The starting design is a 79-residue minibinder set against a cupin domain protein from Alistipes, where it rests mainly on two loops.

The target sequence is MSRNPLRELRGDPGGESGGVVSADSREARTGSTTIVDTSESWDGTALPSYPAGTPRITILRITIAPGERLAMHRHPVINAGVVLQGELTVVAENGLSKTFSAGSGIVELVNTFHYGENQGTVPVDLVMFYAGGADLPLSVKR

The starting binder sequence is MMVRTEPAPDGLDIYVVVEEIEDEPGWYDSDAYVWDNDLGEYVLVVHVIQLQRDPEAAAENAFEQARQAVEARRRRLGL

A binder loop spans the site. Its I49 lies against target L70, H73 and K141 and shares a backbone hydrogen bond with A71, while its L51 covers target R69, L70 and A71. Target K141 forms salt bridges with binder D29 and D31 and hydrogen bonds with S30, H47 and V48. At the edge, binder E24 pairs with target R69, and binder W27 leans on target E68. All structures and binding effects described here are computed, not measured, and may be mistaken.

The first round makes two changes to the binder, L to A at position 39 and Q to Y at position 50. Both sit in loops, where L39 has no lasting target contact and Q50 only grazes target L70. In this variant, the predicted hold on the target is stronger, and it becomes the parent sequence. Y50 settles against L70, while A39 stays out of contact. An aromatic ring covering a leucine is a plausible source of the gain, though this round cannot separate the two changes.

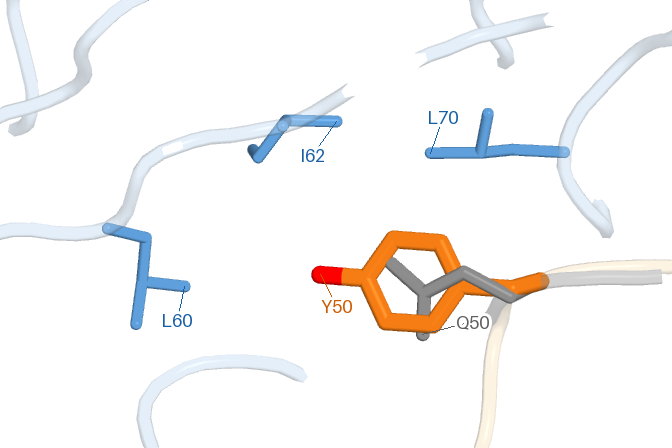
Q to Y at position 50, with the old side chain gray, the new one orange, and target L60, I62 and L70 blue. In every panel, a dashed line is a polar contact in that particular model; the text goes by what most predictions agree on, which may be fewer bonds.

Next comes V to Q at position 48, a loop residue whose backbone bonds to target K141. The binder bearing Q48 is predicted to underperform the parent sequence. Its own bond survives, but the one from binder S30 to K141 disappears, suggesting that valine helps keep the neighboring backbone in place.

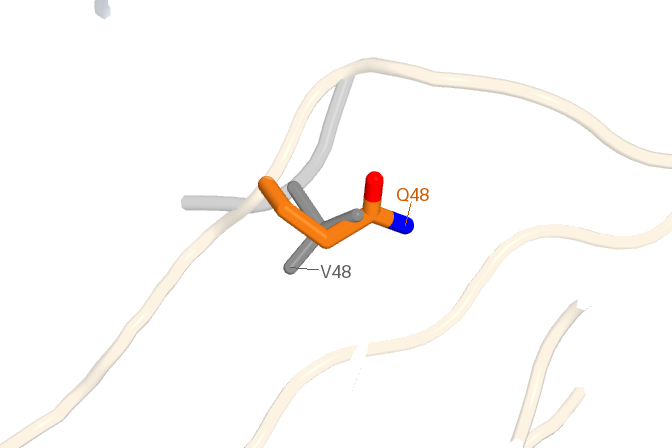
V to Q at position 48, with no target residue near enough to draw.

The change of D to S at position 54 concerns a loop residue with no stable target contact. Predicted affinity is higher, and S54 is kept. The serine makes no stable contact either, although binder H47 now lies against target S139 and V140, and binder W27 and I49 lose touch with target R69 and S139, respectively. Any benefit is probably indirect.

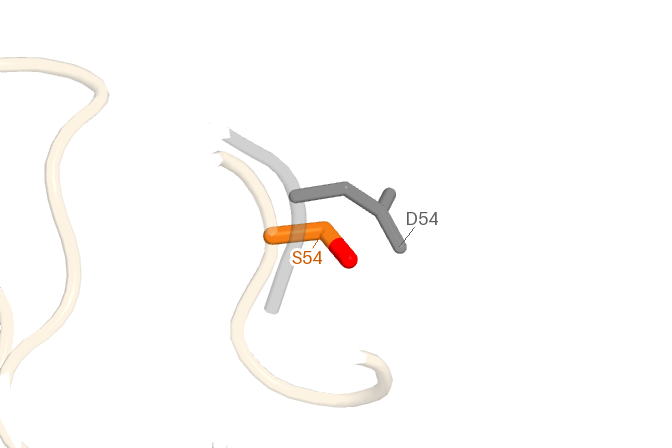
D to S at position 54, with no target residue within drawing range.

H to K at position 47 replaces the loop histidine resting on target S139 and V140. Taken on its own, the change appears binding-neutral in the model, and H47 stays. The lysine lies against target K141 instead, and binder I49 regains S139, so gains and losses may cancel.

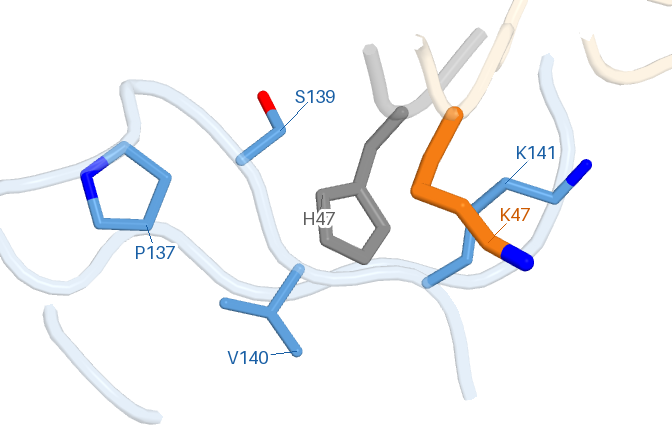
H to K at position 47, beside target P137, S139, V140 and K141.

L to V at position 51 shortens the loop side chain that spans target R69, L70 and A71. Binding is expected to decrease relative to the parent sequence. Valine reaches only A71, which suggests that hydrophobic character is insufficient here without leucine's length.

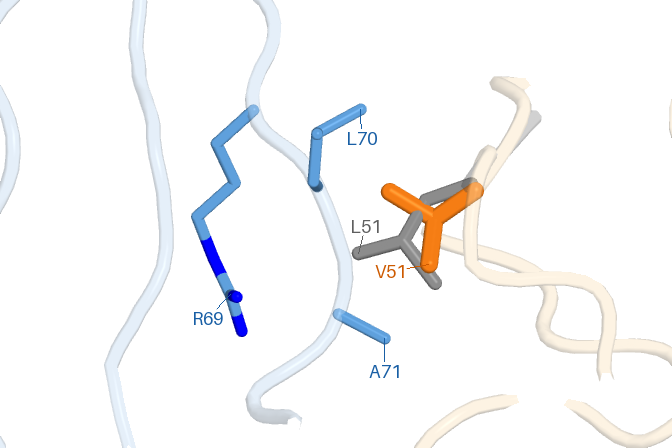
L to V at position 51, beside target R69, L70 and A71.

Y to Q at position 50 exchanges the ring on target L70 for the original residue. Introduced into this binder, it impairs predicted binding, so Y50 remains. Glutamine again merely brushes L70. This round isolates the tyrosine's contribution and supports the idea that covering the leucine is useful.

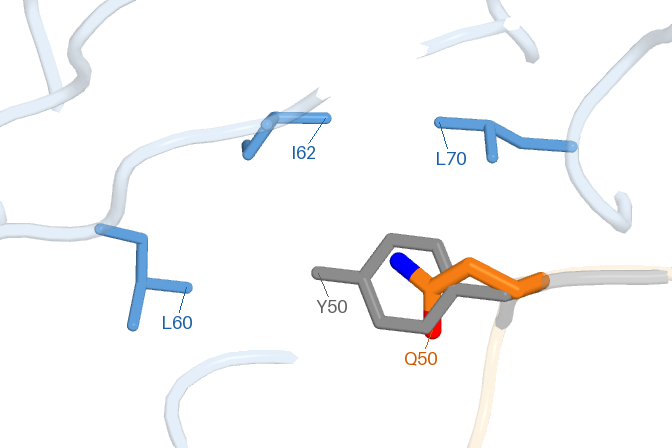
Y to Q at position 50, beside target L60, I62 and L70.

H to Q at position 47 puts a neutral amide in place of the ring against target S139 and V140. The modelled grip on the target is stronger, and Q47 joins the parent sequence. Glutamine hydrogen bonds to the backbone of target K141, and binder I49 picks up S139. A flexible amide may suit that backbone better than histidine, which makes such a bond in the starting design but not in the sequence just replaced.

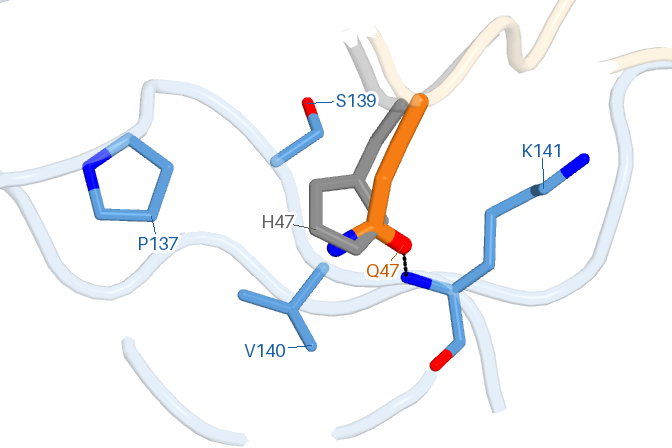
H to Q at position 47, beside target P137, S139, V140 and K141.

The following round combines Q to D at position 47 with Y to Q at position 50, replacing the residues that meet the target's K141 backbone and L70. This binder is predicted to fall far short of the parent sequence. Both new side chains only skim the target, and binder I49 loses S139. Aspartate cannot donate a hydrogen bond as glutamine can, which may add to the cost of losing tyrosine, but its share is not isolated.

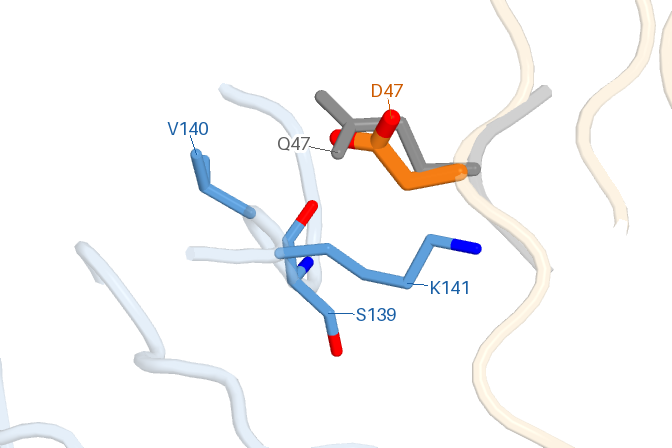
Q to D at position 47, beside target S139, V140 and K141.

I to H at position 49 alters the middle of the loop, where isoleucine touches target H73, S139 and K141 and bonds to the A71 backbone. Computed affinity is much lower. The variant has no reliable binding pose, so its contacts cannot be read. A polar, flat ring may fit poorly where a branched aliphatic group sat.

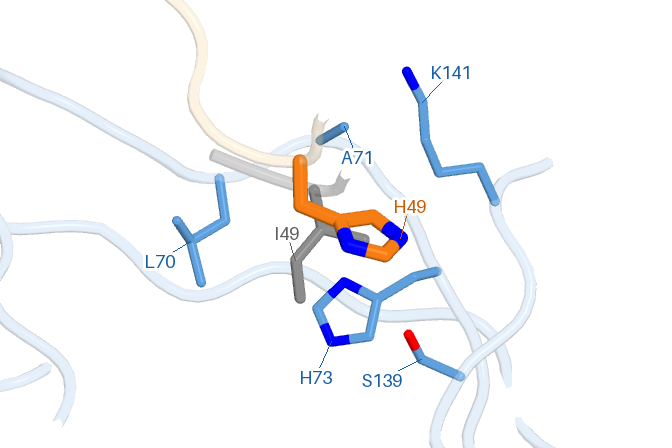
I to H at position 49, among target L70, A71, H73, S139 and K141.

A to V at position 59 enlarges a residue in the binder's helix that has no persistent target contact. By itself, the change appears to favor binding in the prediction, and V59 is carried forward. Valine gains no target contact, so the interface does not explain the result. Better packing within the binder is one possibility.

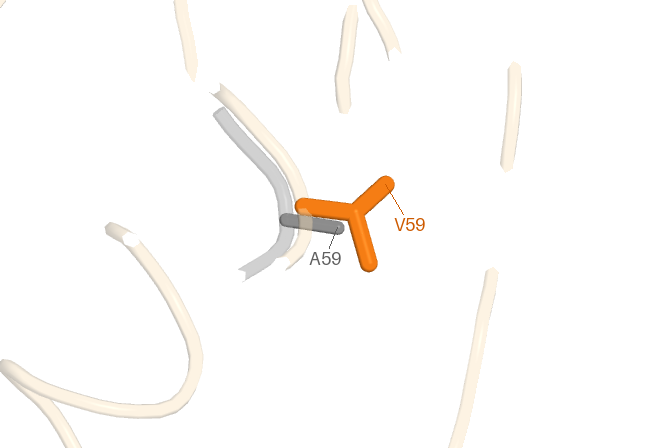
A to V at position 59, with no target residue close enough to show.

With Y to P at position 50, the ring lying on target L70 gives way to proline. Binding is expected to drop sharply relative to the parent sequence. No dependable pose emerges. Proline removes the aromatic surface and restricts the backbone, and either effect could unsettle the loop.

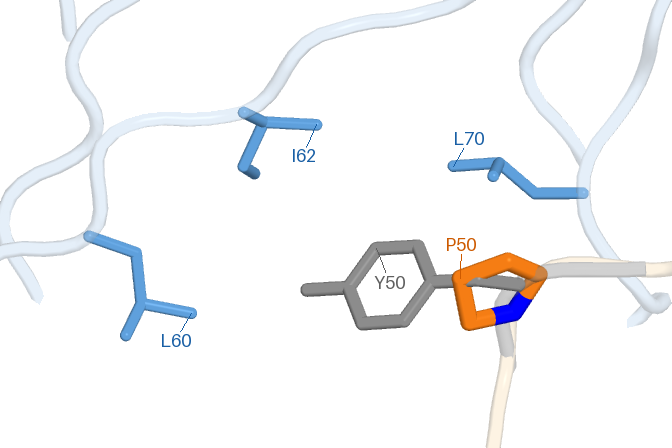
Y to P at position 50, beside target L60, I62 and L70.

Y to E at position 50 offers target L70 an acidic side chain in place of the same ring. In this binder, it severely impairs predicted binding. Glutamate still lies against L70, so contact alone is not enough. The likely cost is a charge held against a nonpolar surface.

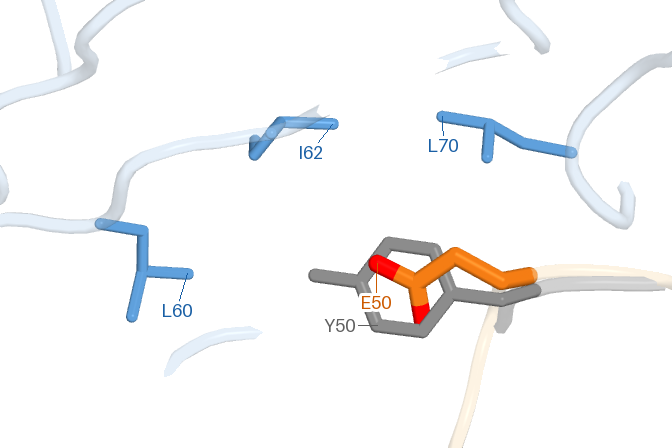
Y to E at position 50, beside target L60, I62 and L70.

Another round pairs W to R at position 27 with I to F at position 49. The loop residue W27 rests on target E68, and I49 nestles among target L70, H73, S139 and K141. The variant's predicted hold is far weaker. R27 bonds to the backbone of target G67 but sits near the like-charged R69, while F49 keeps the A71 bond and loses L70. Charge repulsion, a poorer fit or both could be responsible.

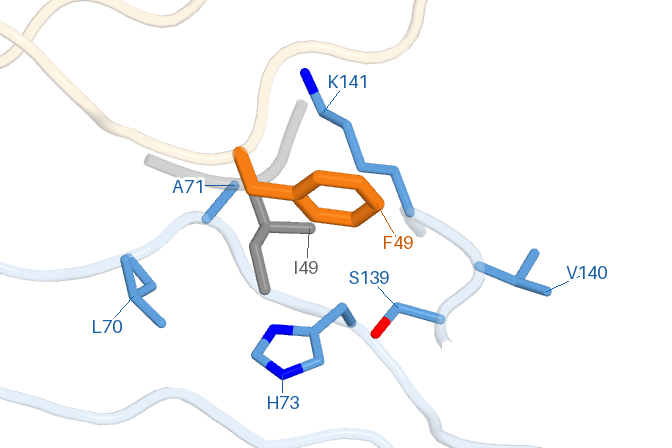
I to F at position 49, among target L70, A71, H73, S139, V140 and K141.

V to Y at position 48 places a large ring on the residue whose backbone meets target K141. The binder bearing Y48 is predicted to do much worse than the parent sequence. It cannot be placed on the target with confidence, perhaps because the loop needs a compact side chain here to keep its shape.

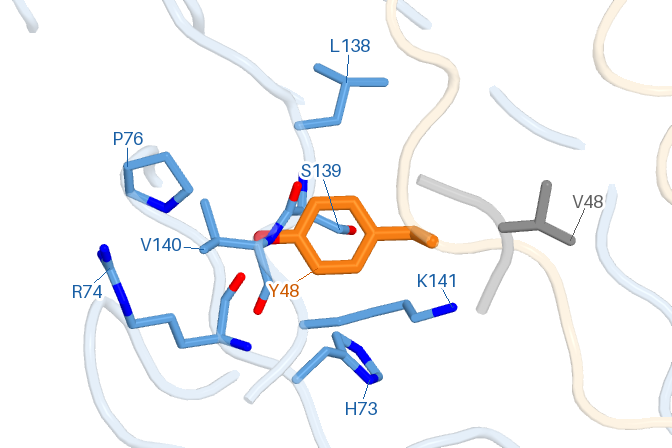
V to Y at position 48, laid onto the earlier design's pose, near target H73, R74, P76 and L138 through K141.

L to D at position 51 brings an acid to the spot where leucine covers target R69, L70 and A71. Predicted affinity is far lower. Aspartate forms a salt bridge with R69 and still touches A71, but neither it nor binder I49 now contacts L70. The ion pair apparently cannot repay the lost nonpolar packing, in keeping with valine's loss of L70.

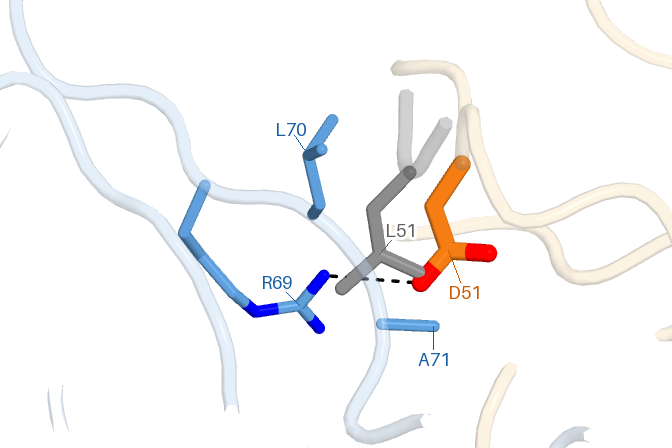
L to D at position 51, beside target R69, L70 and A71.

V to T at position 48 swaps a methyl group for a hydroxyl on the residue bonded to target K141. Taken alone, it appears to disfavor binding in the model, and V48 stays. The backbone bond persists, but binder Q47 loses contact with target V140. Since threonine nearly matches valine in shape, and glutamine and tyrosine also fare worse, the position seems to need both compactness and nonpolar character.

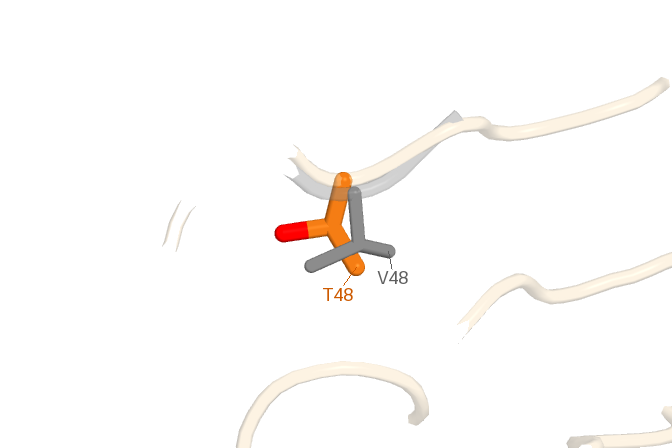
V to T at position 48, with no target residue near enough to draw.

The best design overall carries A39, Q47, Y50, S54 and V59. It is predicted to bind far better than the starting design, with a confidently modelled interface.

Its sequence is MMVRTEPAPDGLDIYVVVEEIEDEPGWYDSDAYVWDNDAGEYVLVVQVIYLQRSPEAAVENAFEQARQAVEARRRRLGL

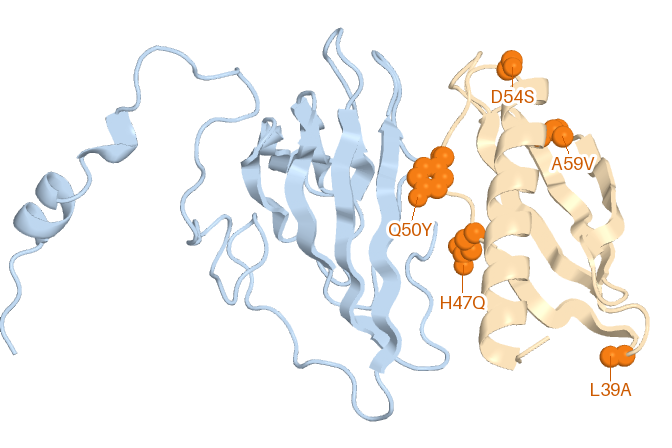
The whole final complex, with the target pale blue, the binder pale orange, and side chains that differ from the start as orange spheres.

For this target, the predictions favor a binder loop that covers L70 and its neighbors with nonpolar surface: isoleucine at binder position 49, tyrosine's aromatic ring at 50 and leucine's full reach at 51. Around target K141, they favor a neutral amide at binder position 47 and a compact, nonpolar valine at 48. The best design also retains binder D29 and D31 against K141, E24 against target R69 and W27 against target E68, though none is tested alone. Serine at 54 and valine at 59 help in the model without steady target contact. The predictions argue against acids at 50 or 51, proline at 50, a shorter side chain at 51, histidine at 49, and polar or bulky residues at 48.